# Side-chain chemistry at a helical site on GAF domain-containing protein A

A surface that mixes exposed charges with small nonpolar patches poses a problem for any binder: it must cover the hydrocarbon without stripping water from polar groups that are then left unpaired. GAF domain-containing protein A from *Dictyostelium discoideum* presents such a site, formed mainly by one helix and an acidic N-terminal loop. The binding effects and structures described here come from computation, not from measurement.

Target sequence: MAEDLEISKGSKEEQYENLLPQIEGLLTGENNQIANLANVTAALKEQFNFFWVGFYLVDTENELVLAPFQGPIACTRIRKGRGVCGTAWQQEKTLIVPDVEKFPGHIACSSLSKSEIVLPLYKQGNIIGVLDVDSDKLNSFDEIDEKYLTQILKLLDN

Starting minibinder, 65 residues: MSERERIRKELKRGQKSTMMATKMKFRRLIARAEGGEEVELLERAKEEAKKGVDEAFDEALRAVQ

In silico complex, binder last:
């Protein structure tokens, strides 16, 4: 799809700034949640080439289930409060993990993941899942990622 | 950031979002097309619409320079 997404270079901030309006346009006129989650992960993968980027959705009161993603195969179920994803869900806050091996209770869905950011996904004030982004390098995520990924997730909240 | 710079930034963001939305609309129309002639007409319309989006925003940006 070479004509569809404009890929940019430059600082991380510049790349997010260029990507955000394109994601907004991509979601315009489509109301299906699965389709929109799939295209957001695809756009993020194309721009940043993240090792893994995907969603987990609340399936039961105690369990997340794997939703659209890009990258290698992953865990299909994650318990509330377990691992980075389960903890971000339980605490309803973004977790930036510079080294997953130092995260208490870490669950390795991929042996190559070294750092991670997880953000809560909301719909009309209710947490419905998380966005999970993994890198095969340490310390890959920071507050710039949190800022822009939060804005992207807000576009999905409708 | 000056008011002019803010307005130009918002116009450039609007151009990108409008362009993507336009492309996706035509993809949905083409996916529902019933034959090759209809697809060809829609592809031509898509290219003209994309050109129109760029032209409109270029004009708007020139007005705010």

In the starting model, the binder's first helix lies against the target helix. Binder residues Lys9 and Arg13 form salt bridges with the target's Glu17, while Arg13, Lys16 and Ser17 gather around the target's Pro21. Further along, the binder's Met20, Ala21 and Met24 cover a patch that includes target residues Gly25, Leu26 and Thr28. The binder's Arg27 and Lys46 pair with Asp4 and Glu3 of the target loop, respectively.

Each variant is made from, and compared with, the best design so far, called the parent.

## The first helix around the target's Pro21

The first variant changes the binder's Lys16 to Ile and is predicted to bind about as tightly as the parent. Lysine hydrogen-bonds to the target's Asn18 and rests against Asn18 and Pro21, whereas isoleucine touches Pro21 and Gln22. The binder's Arg13 also switches its salt bridge from the target's Glu17 to Glu24. These gains and losses appear to balance, and the parent is retained.

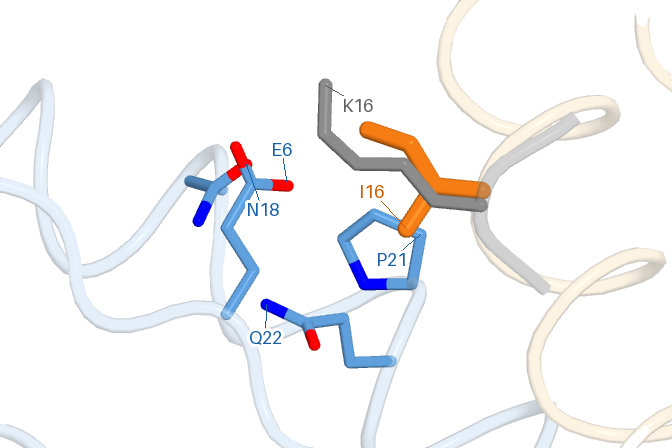
Lys16 to Ile, with the old side chain in gray, the new one in orange, and target residues Glu6, Asn18, Pro21 and Gln22 in blue. Dashes in these pictures mark polar contacts in a single prediction; the text follows the consensus of the predictions, so the two can differ.

Combining Gln15 to Arg, Lys16 to Ile and Lys25 to Glu gives a binder that looks neither better nor worse in the prediction. Ile16 makes the same contacts as before, and binder positions 15 and 25 have no lasting contact with the target in either form, which may explain why their charges can change. None of the replacements is kept.

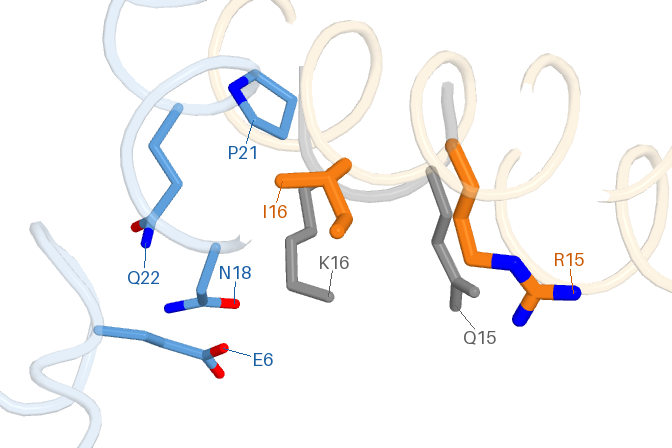
Lys16 to Ile and Gln15 to Arg, with target residues Asn18, Pro21 and Gln22.

Replacing the binder's Arg13 with Tyr and Lys16 with Leu yields a predicted improvement on the parent. Position 13 gives up its salt bridge to the target's Glu17; the tyrosine instead lies across Leu20, Pro21 and Glu24 and hydrogen-bonds to Glu24. Leu16 meets the target's Asn18, Pro21 and Gln22. Tyrosine plausibly suits this mixed surface because its ring covers nonpolar atoms while its hydroxyl can partner a carboxylate, although this variant alone cannot apportion the credit. Both replacements are carried forward.

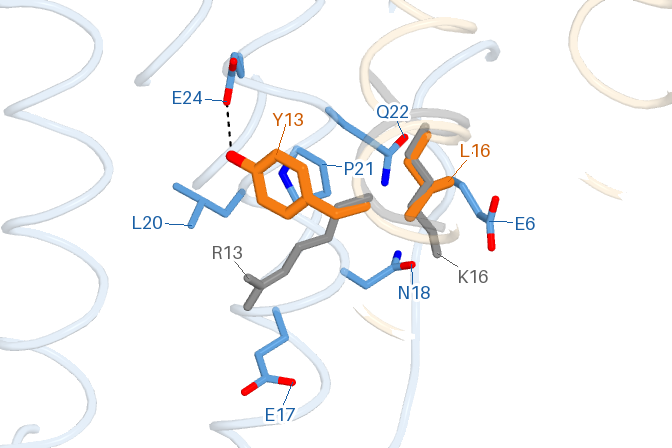
Arg13 to Tyr and Lys16 to Leu, with target residues Glu17, Asn18, Leu20, Pro21, Gln22 and Glu24.

With Tyr13 to Arg, Leu16 to Ile and Val39 to Ala, the binder's affinity is estimated to be lower than that of the new parent. Arginine recovers the salt bridge to the target's Glu17 but loses the tyrosine's contacts, and Ile16 no longer reaches the target's Asn18. Position 39, in the binder's second helix, lies outside the interface. The lost ring is a likely cause, though the three effects are confounded.

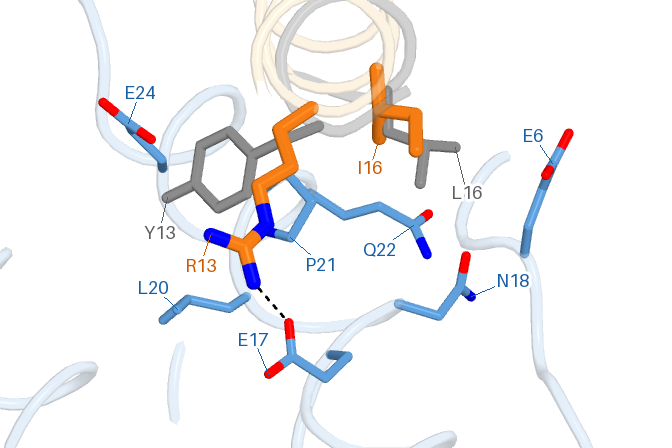
Tyr13 to Arg and Leu16 to Ile, with target residues Glu17, Asn18, Leu20, Pro21 and Glu24.

In the variant carrying Tyr13 to Lys and Ala21 to Tyr, the modelled association is weaker than in the parent. Lys13 pairs with the target's Glu17 and touches Pro21, but gives up Leu20 and Glu24. Tyr21 meets the same target residues as alanine, Gly25 and Thr28, so its bulk finds no new partner. Either replacement could be responsible.

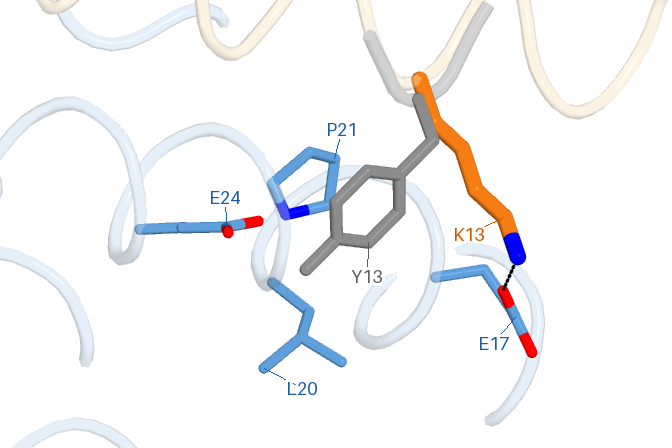
Tyr13 to Lys, with target residues Glu17, Leu20, Pro21 and Glu24.

## The target's N-terminal loop and helix face

The binder bearing Ala21 to Tyr and Arg27 to Ile is predicted to bind more loosely than the parent. Tyr21 here touches the target's Thr28 but not Gly25. Ile27 trades a salt bridge with the target's Asp4 for contact with Met1 and Glu3, and the binder's Lys50 gains a salt bridge to Glu3. A ring may fit poorly where alanine approaches glycine, or isoleucine may suit the acidic loop less well than arginine.

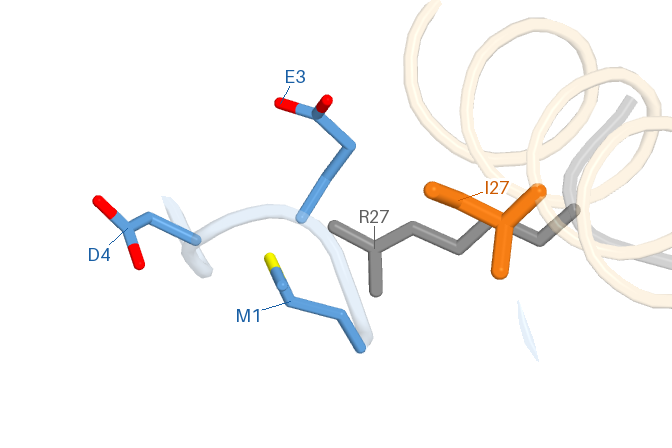
Arg27 to Ile, with target residues Met1, Glu3 and Asp4.

Taken alone, Leu16 to Ile looks like neither a gain nor a loss in computed binding. The binder loses this side chain's contact with the target's Asn18 but keeps Pro21 and Gln22, suggesting that touching Asn18 contributes little. Leucine stays.

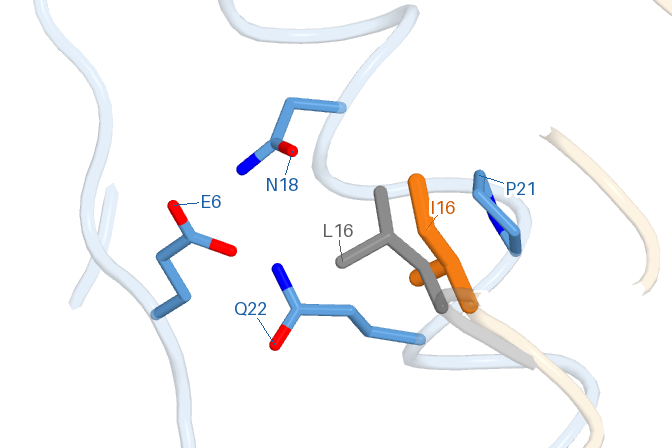
Leu16 to Ile, with target residues Asn18, Pro21 and Gln22.

Together, Leu16 to Tyr, Ser17 to Tyr and Ala21 to Leu give a predicted regression from the parent. The binder's Tyr16 adds contact with the target's Glu6 and a hydrogen bond to Asn18. Tyr17 extends from the target's Pro21 to Glu24 and Gly25, while Leu21 keeps alanine's partners. However, the binder's Tyr13 no longer lies against Glu24. Three enlarged side chains may crowd this face of the helix despite touching more of the target.

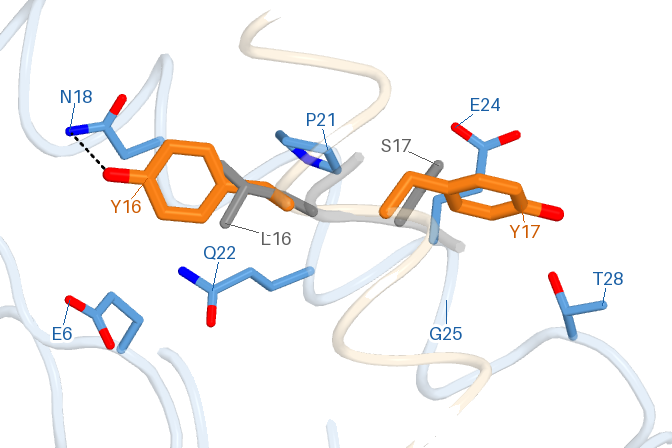
Leu16 to Tyr and Ser17 to Tyr, with target residues Glu6, Asn18, Pro21, Glu24 and Gly25.

For Ser17 to Thr, Met20 to Leu and Lys23 to Arg, the binder's estimated affinity is far lower than the parent's. In the parent, Ser17 touches the target's Pro21, Met20 spans the target's Leu5, Gln22, Gly25 and Leu26, and Lys23 hydrogen-bonds to the target backbone at Asp4. The variant cannot be placed reliably on the target, so its contacts are unknown. Branched leucine may lack the reach with which methionine joins loop and helix, but the other two replacements cannot be excluded as causes.

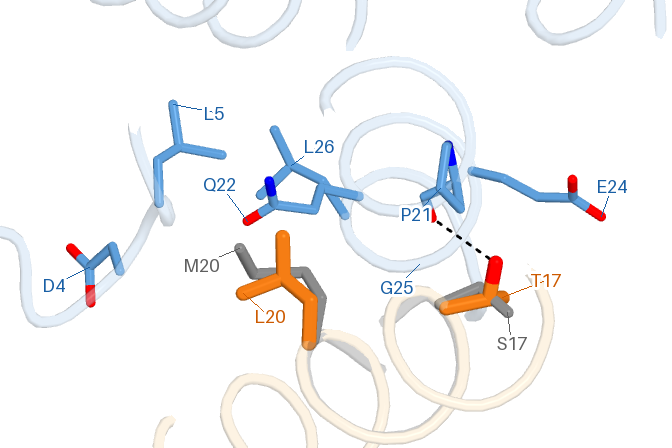
Met20 to Leu and Ser17 to Thr, with target residues Leu5, Pro21, Gln22, Gly25 and Leu26.

## The helix face between the target's Glu17 and Glu24

With Tyr13 to Arg and Gly14 to Ala, the binder's computed hold on the target is weaker than the parent's. Arg13 pairs with the target's Glu17 and touches Pro21, but leaves Leu20 and Glu24. Binder position 14 has no persistent contact as either residue, which points toward position 13.

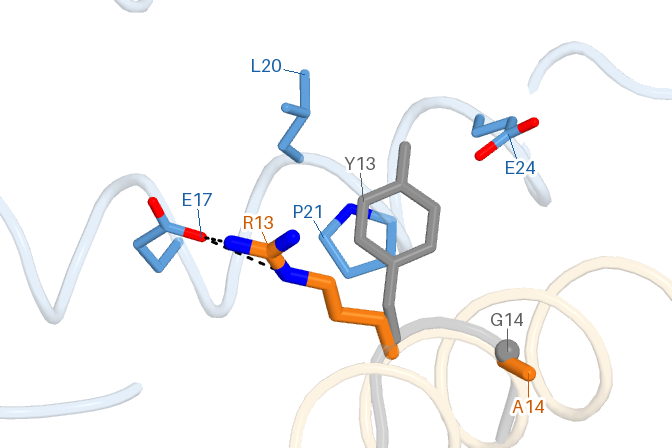
Tyr13 to Arg and Gly14 to Ala, with target residues Glu17, Leu20, Pro21 and Glu24.

The single replacement Tyr13 to Arg is expected to loosen binding relative to the parent. A salt bridge to the target's Glu17 again takes the place of the ring's packing and its hydrogen bond to Glu24. This variant isolates binder position 13 and agrees with the earlier arginine and lysine variants. An exposed ion pair, competing with water, is probably worth less here than the coverage that tyrosine provides.

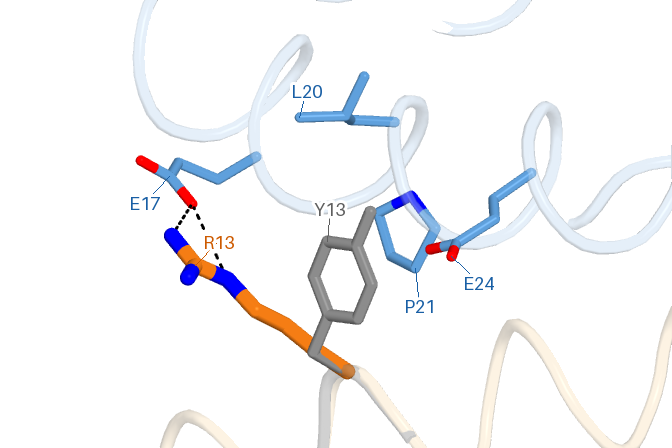
Tyr13 to Arg, with target residues Glu17, Leu20, Pro21 and Glu24.

## Binder positions beyond the contact surface

The combination of Leu29 to Lys, Lys51 to Arg and Glu59 to Ala is a predicted improvement on the parent. Position 29 lies in the binder's first helix and the others in its second, and none engages the target consistently before or after. The contacts therefore do not explain the gain. The added positive charge might complement the acidic target, but this is conjecture. All three are carried forward.

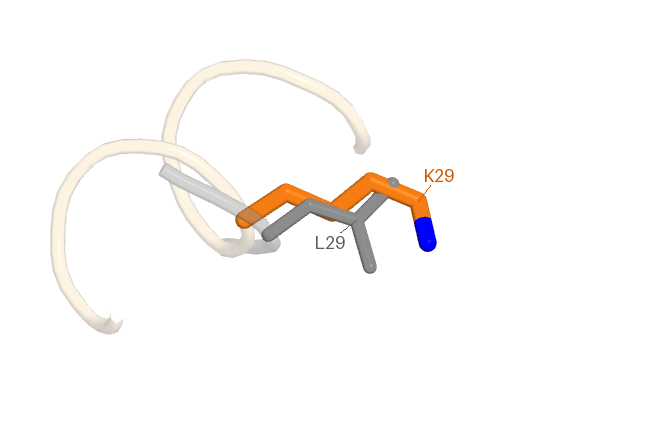
Leu29 to Lys, with no target residue near enough to be drawn.

Leu41 to Arg, in the binder's second helix, raises the estimated affinity above that of this new parent. Neither side chain has a stable target contact, so the cause is again unresolved, although the charge shifts in the same direction. Arg41 joins the parent.

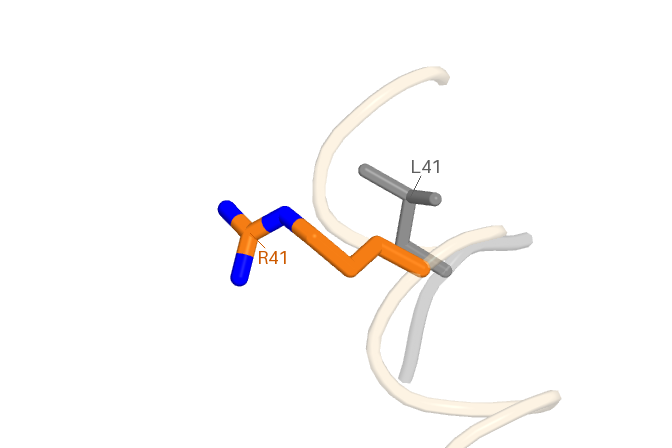
Leu41 to Arg, with no target residue close enough to appear.

## Binder position 17, beside the target's Pro21

In the Ser17 to Ala variant, modelled binding is about as strong as in the parent. Both side chains touch the target's Pro21, so the serine hydroxyl seems dispensable. New hydrogen bonds from the binder's Lys23 and Arg27 to the backbone of the target loop bring no evident net benefit, and serine is retained.

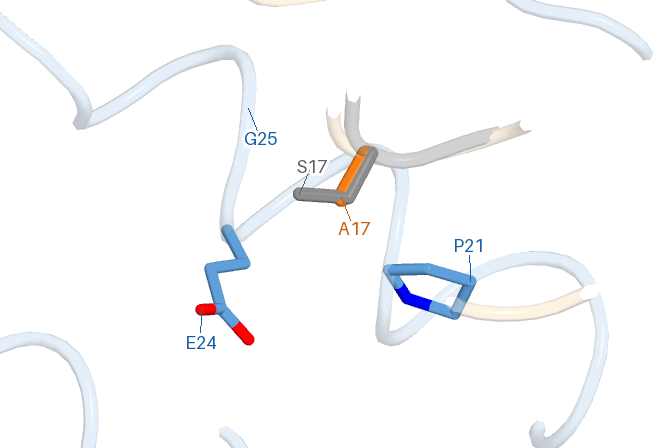
Ser17 to Ala, with target residues Pro21, Glu24 and Gly25.

The Ser17 to Ile variant is predicted to bind less tightly than the parent. Isoleucine reaches beyond the target's Pro21 to Glu24, while the binder's Tyr13 loses both its packing and its hydrogen bond there. The binder's Lys23 also moves its hydrogen bond from the target backbone at Asp4 to Ala2. As with Tyr17, a larger side chain appears to compete with Tyr13 for the same glutamate.

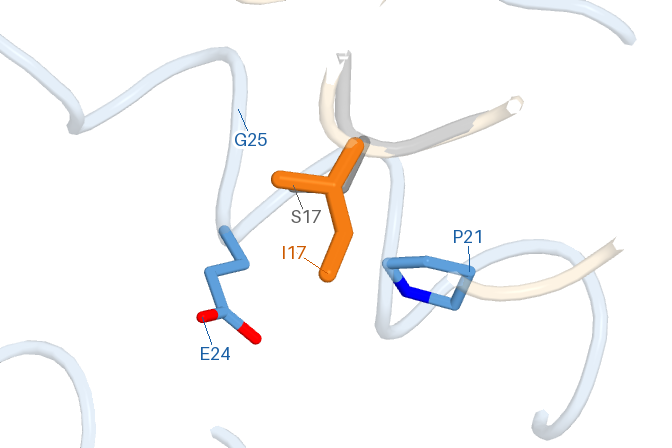
Ser17 to Ile, with target residues Pro21, Glu24 and Gly25.

## The interface as a whole

The best design overall carries Arg13 to Tyr, Lys16 to Leu, Leu29 to Lys, Leu41 to Arg, Lys51 to Arg and Glu59 to Ala. It is predicted to bind far better than the starting design, with an interface modelled at moderate confidence.

Final sequence: MSERERIRKELKYGQLSTMMATKMKFRRKIARAEGGEEVERLERAKEEAKRGVDEAFDAALRAVQ

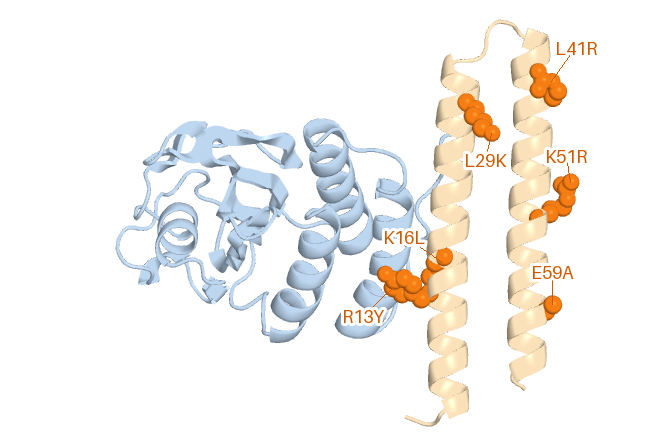
The final complex, with the target in pale blue, the binder in pale orange and the side chains that differ from the start as orange spheres.

The predictions favor an interface carried by the binder's first helix. The clearest preference is for tyrosine over a basic residue at position 13, covering the target's Leu20 and Pro21 and hydrogen-bonding to Glu24. Binder position 16 accepts leucine or isoleucine, and position 17 is best kept small, as serine or alanine. The binder's Met20, Ala21 and Met24 cover the region around the target's Gly25 and Leu26, flanked by Lys23 at the target's Asp4 and Arg28 at its Gly29.

Bulk at binder position 17 is disfavored. Enlarging Ala21 or replacing Met20 also warrants caution, although these were changed only alongside other residues. Away from the interface, the predictions favor the replacements at positions 29, 41, 51 and 59, which together make the binder more positive, for reasons that the contacts leave open.